Editing a minibinder against a winged helix-turn-helix regulator

The target is a winged helix-turn-helix transcriptional regulator, or possibly one domain of it, from unclassified Euryarchaeota.

Target sequence: MRILERHILLLKTVRKEEPIGIIRLSELLKLPEHKVRYSLRILQQDGIIDPTPEGAVTTPKVREFLAELTESLEHFSTAVSTLRETLK

Starting binder, 63 residues: MTREEIIAAIARGMSFPGRLIFEDLVARLQSADDEDQEDIRLQMSVLADQESEEPRRLWESLQ

Modelled complex:
């Protein structure tokens, strides 16, 4: 599983199951705990996920972040395709 | 600056979505064979150009 895919899968799972902890996320996603912890840390640093005594929860920034990521991926995919056509 | 310091500076200059995409490309580059590395570098160039002037400038300095 690619790192980006892991971040998104984890975020969607927290949104669905919140509040949720590392052990349960590791079980649900079938991922090692250290990978779950890393993805949570990255998403927490940018305010997408917050820790609570009951576990990780999403913040209101999730919707904006997912929209921005989708737009970035679409633009990136188009730009890569365009450049590849010039190499033919 | 070292190559690793420049890569970190490129990431810091990106939007958060761009930084996550770049992180993914950096990880893939490290495990790729020579043919795949060339394609991944092309993708990194496209991303740096789409983001802003500073990431693009820094990426160009590595090439």
């Amino acid at each position: 599983m690619r790192i980006l895919e892991r971040h998104i899968l984890l975020l969607k799972t927290v949104r669905k199951e919140e509040p949720i902890g590392i052990i349960r996320l590791s079980e649900l996603l079938k991922l090692p705990e250290h990978k779950v912890r890393y993805s949570l840390r990255i998403l927490q640093q940018d305010g997408i996920i917050d820790p609570t005594p009951e576990g990780a929860v999403t913040t209101p920034k999730v919707r904006e972040f997912l929209a921005e990521l989708t737009e970035s991926l679409e633009h990136f995919s188009t730009a890569v395709s365009t450049l590849r056509e010039t190499l033919k | 600056m070292t190559r690793e310091e420049i890569i970190a500076a490129i990431a810091r200059g990106m939007s958060f979505p761009g930084r996550l995409i770049f992180e993914d490309l950096v990880a893939r580059l490290q495990s790729a064979d020579d043919e795949d590395q060339e394609d991944i570098r092309l993708q990194m160039s496209v991303l740096a150009d789409q983001e802003s002037e500073e990431p693009r400038r820094l990426w160009e300095s590595l090439q």

The site is mostly helical. It includes the target's N-terminal Arg2, Ile3 and Leu4, a patch around Ile42, and a largely hydrophobic surface running from Phe65 to Arg84. The binder meets it with helices 2 and 3.

All structures and binding outcomes here are computed, so read them as predictions rather than measurements. Each design edits the best binder so far, called the reference, and is compared with it.

1. What happens on changing Pro17 to Gln and Leu47 to Met? Prediction: The design ranks far lower. In the reference, binder Pro17 rests against target Phe65, Glu68 and Leu69, and binder Leu47 against target Phe76. The edited binder cannot be placed reliably, and neither edit can be blamed alone.

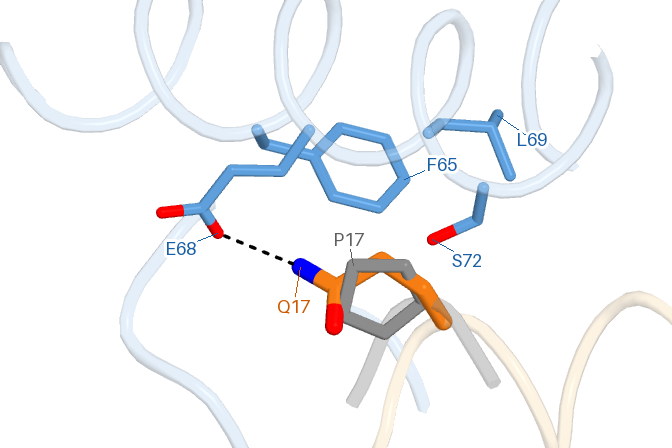
Pro17 to Gln, with the old side chain gray, the new one orange, and target Phe65, Glu68, Leu69 and Ser72 blue. These views use one predicted model apiece and draw its polar contacts as dashes; only those that persist from model to model count as bonds in the text.

2. How does Leu47 to Lys, in helix 3, fare? Prediction: Predicted affinity increases, and this design becomes the reference. Like leucine, lysine lies against target Phe76, perhaps using its hydrocarbon stem while its charged tip stays in water. Nearby, binder Gln50 leaves target Phe76, trading hydrogen bonds to the backbone of Ser72 and Phe76 for bonding to that of His75.

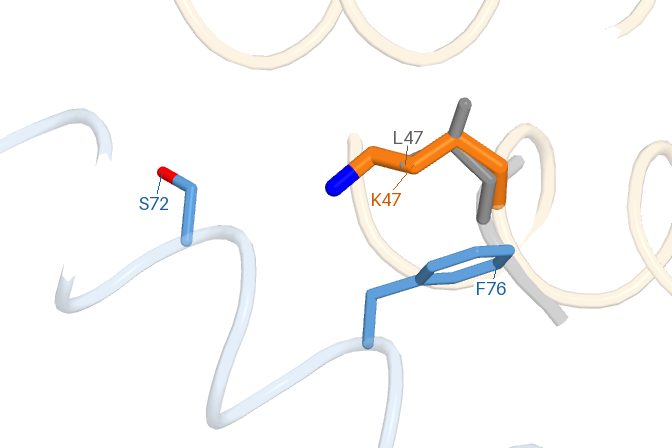
Leu47 to Lys beside target Ser72 and Phe76.

3. What does Leu20 to Met do in helix 2? Prediction: It makes a poorer predicted binder. Leucine touches target Phe65, while methionine also reaches Leu4 and His7, and binder Glu23 loses its hydrogen bonds to target His7 and Tyr38. Despite its extra reach, the flexible chain may fit less well than branched leucine.

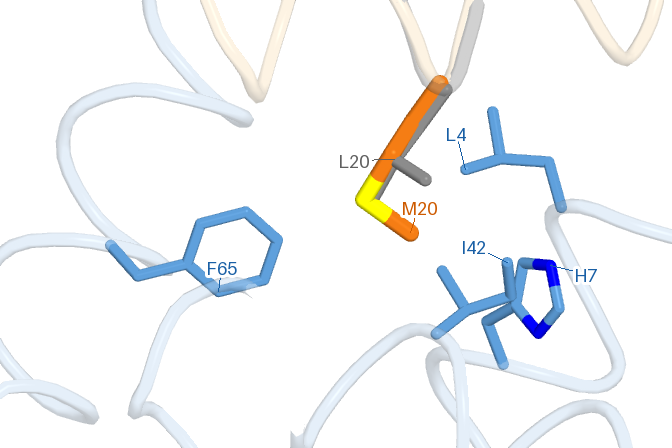
Leu20 to Met among target Leu4, His7, Ile42 and Phe65.

4. What about Ala9 to Glu, in helix 1? Prediction: The ranking is about the same. Neither residue makes lasting contact with the target, which probably explains the indifference to added charge. The reference keeps alanine.

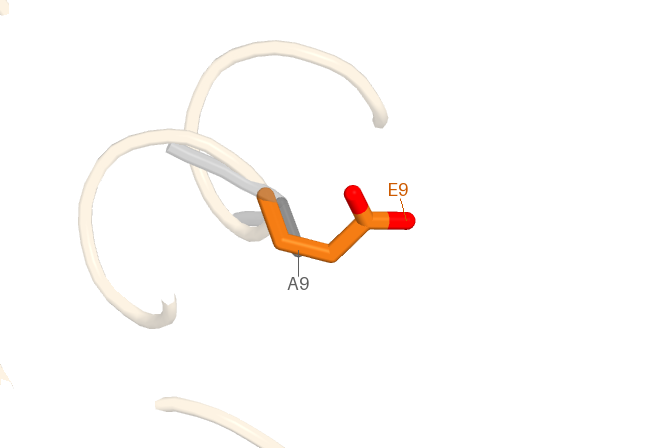
Ala9 to Glu, with no target residue close enough to draw.

5. What follows from Ala27 to Asp together with Leu42 to Met? Prediction: The pair ranks higher and joins Lys47 in the new reference. Binder position 27 still touches target Ile3, and position 42 still touches target Leu83. Binder Arg19 loses its salt bridge to target Asp46, and binder Glu23 its hydrogen bonds to target His7 and Tyr38. These contacts do not explain the gain, and neither edit can take sole credit.

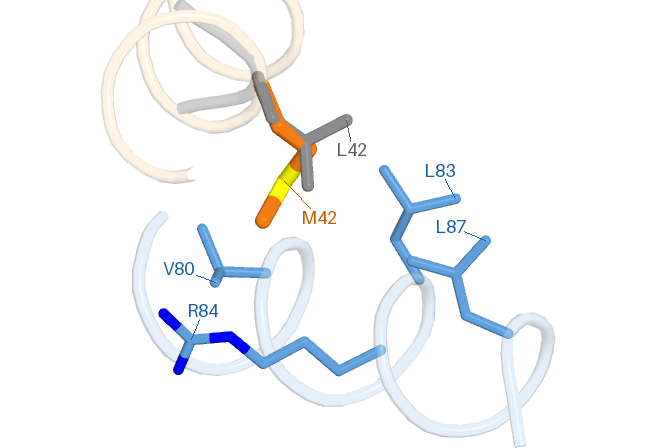
Leu42 to Met near target Val80, Leu83, Arg84 and Leu87.

6. How do Leu20 to Phe and Arg28 to Trp fare together? Prediction: They bring a large predicted loss. Binder Leu20 ordinarily meets target Phe65, while binder Arg28 lies against the similarly charged target Arg2. No dependable complex emerges with the aromatic replacements, either of which might crowd the face of helix 2.

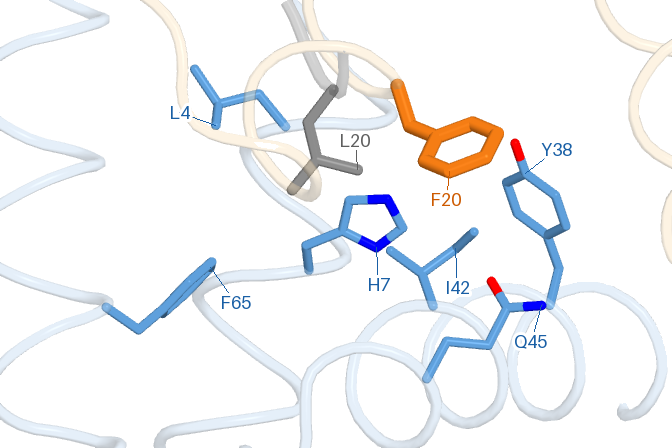
Leu20 to Phe among target Leu4, His7, Tyr38, Ile42, Gln45 and Phe65.

7. What is the effect of Arg41 to Ala with Lys47 to Leu? Prediction: This design ranks worse. Binder position 41 has no steady target contact either way, and position 47 stays on target Phe76. Binder Gln50 switches back from the backbone of target His75 to that of Ser72 and Phe76. This mirrors design 2, suggesting that losing lysine is responsible, though the other edit may contribute.

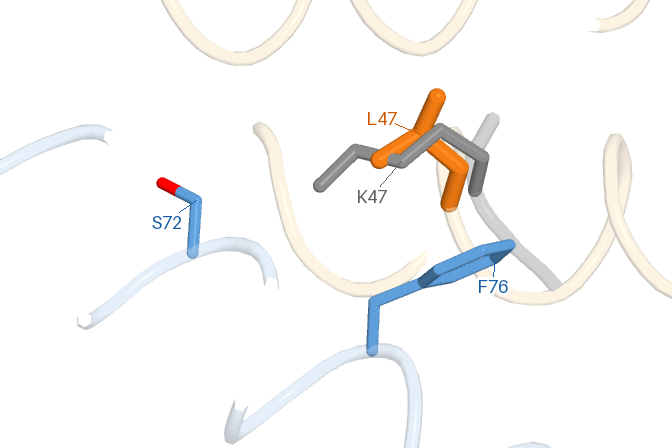
Lys47 to Leu beside target Ser72 and Phe76.

8. What comes of Arg28 to Gln? Prediction: Predicted affinity is essentially unchanged, and the edit is not kept. Glutamine removes a positive charge beside target Arg2 and only grazes target Met1. Binder Asp24 shifts toward Met1 and loses its salt bridge with Arg2, so relieved repulsion and lost attraction may cancel.

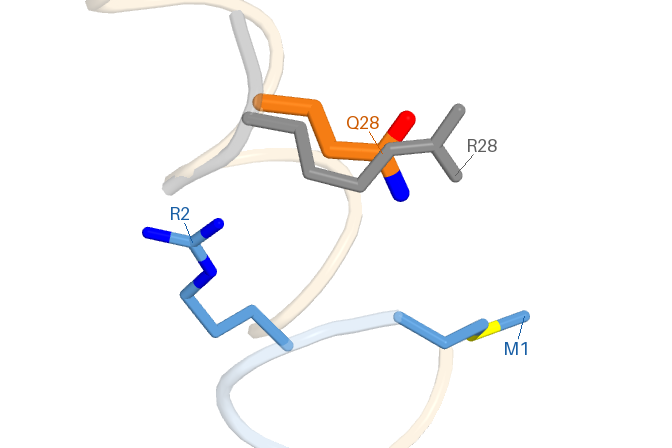
Arg28 to Gln near target Met1 and Arg2.

9. How does the binder respond to Asp24 to Lys? Prediction: Predicted affinity decreases sharply. Aspartate forms a salt bridge with target Arg2 and hydrogen bonds with the backbone of target Ile3 and Leu4. Lysine reverses the charge and cannot accept those bonds, a likely reason that no reliable binding arrangement is found.

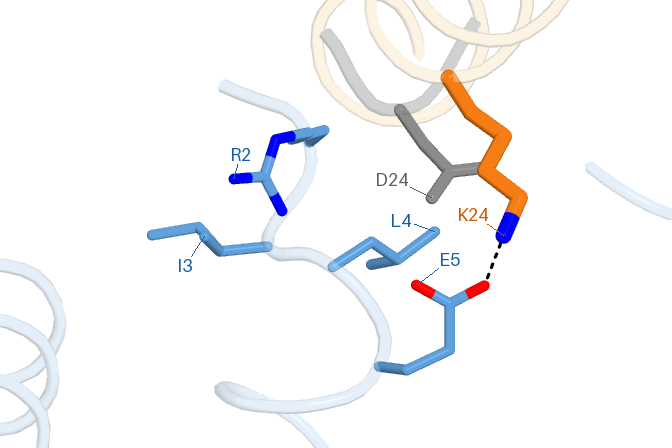
Asp24 to Lys beside target Arg2, Ile3, Leu4 and Glu5.

10. What does Ser45 to Ala do in helix 3? Prediction: There is no clear gain or loss. Neither side chain consistently touches the target, so the hydroxyl appears unimportant to the interface. Serine stays.

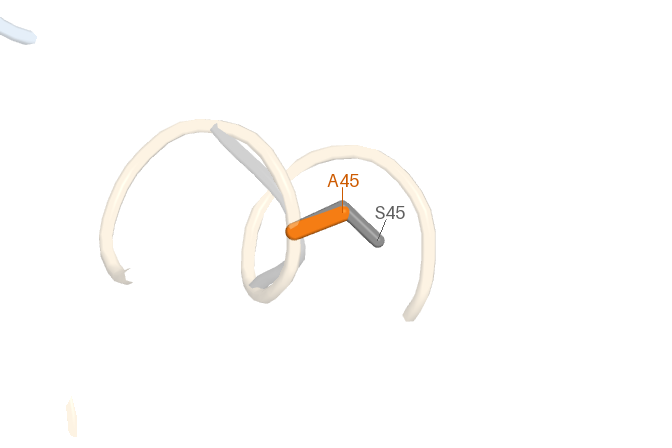
Ser45 to Ala, with no target residue near enough to show.

11. What happens with Pro17 to Ile and Asp24 to Glu? Prediction: The result is a poorer predicted binder. Isoleucine keeps proline's contacts with target Glu68 and Leu69 and adds Phe65, but binder Ile21 loses touch with Leu69. Glutamate hydrogen-bonds to the target backbone from Met1 to Leu4, yet lacks the salt bridge to Arg2. Its extra length may misplace the charge, although the two edits cannot be separated.

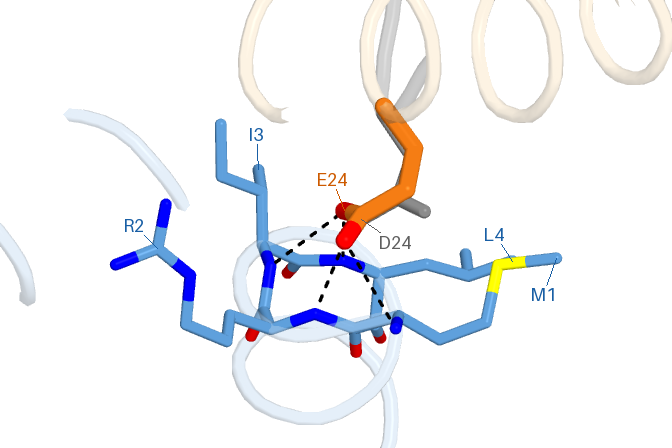
Asp24 to Glu alongside target Met1, Arg2, Ile3 and Leu4.

12. What about Glu23 to Asp? Prediction: It ranks about level with the reference and is not carried forward. Binder Glu23 by now only brushes target Tyr38, and the shorter aspartate has no lasting contact. There seems to be little to lose here.

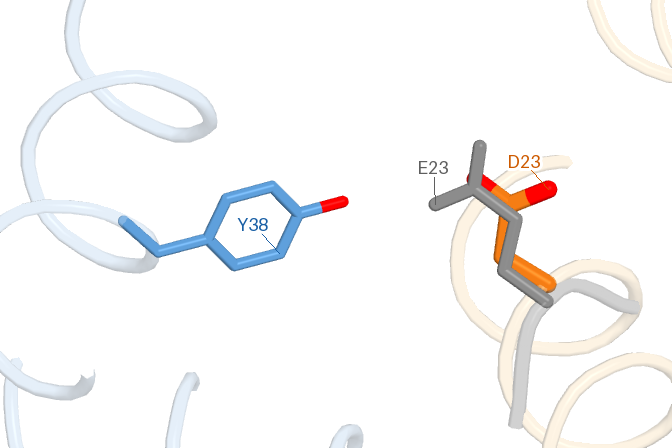
Glu23 to Asp near target Tyr38.

13. What comes of pairing Leu20 to Phe with Asp27 to Pro? Prediction: The design ranks far worse. In the reference these positions touch target Phe65 and Ile3 respectively, but the new interface is too uncertain to describe. Proline may disrupt helix 2, and phenylalanine, also present in design 6, may fit poorly.

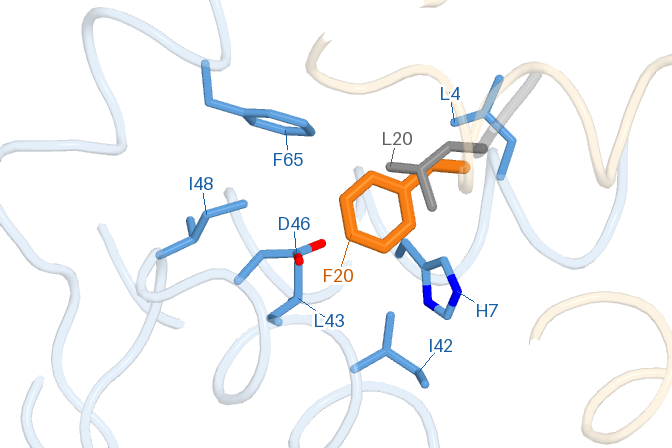
Leu20 to Phe among target Leu4, His7, Ile42, Leu43, Asp46, Ile48 and Phe65.

14. How do Leu20 to Ala and Gln50 to Arg fare? Prediction: A large predicted loss follows. Binder Leu20 normally covers target Phe65, and binder Gln50 leans on and hydrogen-bonds to target His75. Alanine could leave a gap and arginine could upset those bonds, but there is no trustworthy complex to show either.

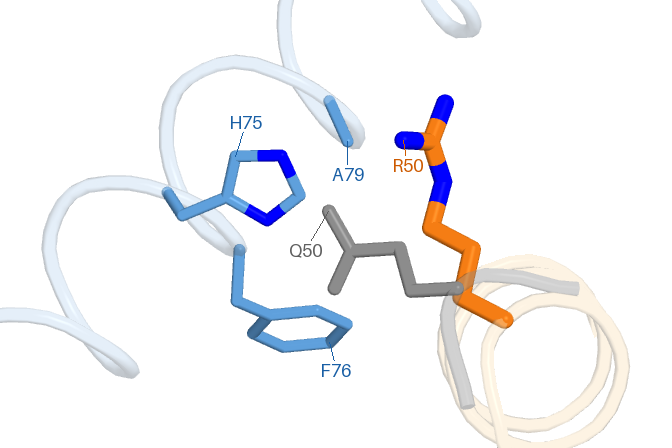
Gln50 to Arg beside target His75, Phe76 and Ala79.

15. What is the effect of Leu20 to Lys with Met42 to Asp? Prediction: Predicted affinity decreases greatly. The original side chains make hydrophobic contacts with target Phe65 and Leu83 respectively, and the edited binder finds no convincing position. Burying a charge against either nonpolar surface is probably costly.

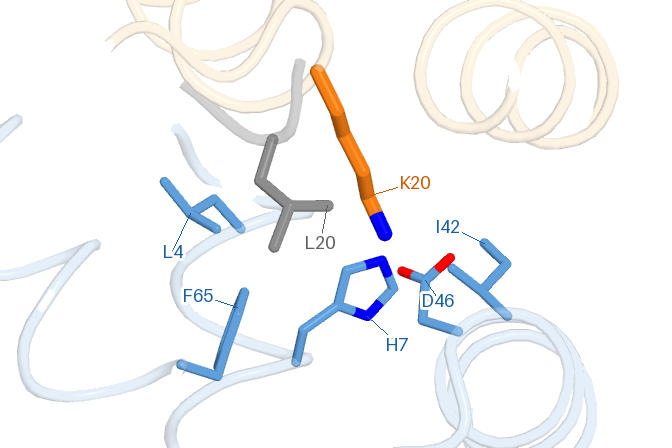
Leu20 to Lys among target Leu4, His7, Ile42, Asp46 and Phe65.

16. What follows from Ile21 to Trp and Lys47 to Val? Prediction: This is a far poorer predicted binder. Binder Ile21 nestles among target Leu69, Ser72, Leu73 and Phe76, and binder Lys47 also meets Phe76. The new contacts cannot be established. Tryptophan may be too large for that space, and losing lysine may add to the cost.

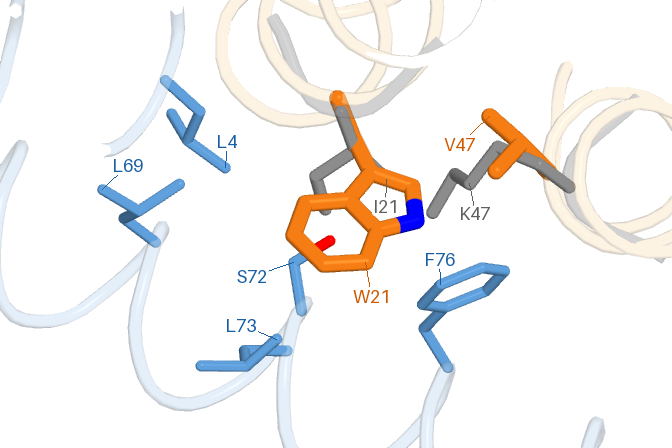
Ile21 to Trp and Lys47 to Val near target Leu4, Leu69, Ser72, Leu73 and Phe76.

The best overall is design 5, which carries Ala27 to Asp, Leu42 to Met and Leu47 to Lys. It ranks far higher than the start, and its interface is predicted with confidence.

Final binder: MTREEIIAAIARGMSFPGRLIFEDLVDRLQSADDEDQEDIRMQMSVKADQESEEPRRLWESLQ

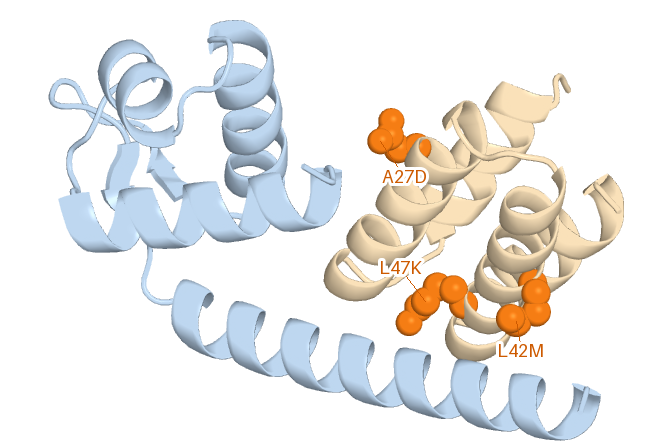
The whole final complex, with the target pale blue, the binder pale orange, and side chains that differ from the start as orange spheres.

What does this target want from a binder? The predictions favor a hydrophobic face on helix 2. Binder Phe16 and Leu20 meet target Phe65, binder Pro17 and Ile21 meet target Leu69, and binder Leu25 meets target Phe76. Beside them, a short acidic side chain at binder position 24 engages target Arg2 and the neighboring backbone.

On helix 3, the favored design surrounds target Phe76 with binder Gln43, Val46 and Lys47, with lysine preferred to leucine. Binder Gln50 hydrogen-bonds to target His75, and binder Asp39 pairs with target Arg84. Binder Asp27 and Met42 are supported only as a pair.

The predictions argue against a positive charge at binder position 24 and against replacing Leu20, although only methionine is tested there alone. Bulk at binder position 21, proline at 27 and charge at 42 are also suspect, on evidence from paired edits. Single edits at the fringe of the interface or away from it change little, and extra contacts do not by themselves raise predicted affinity.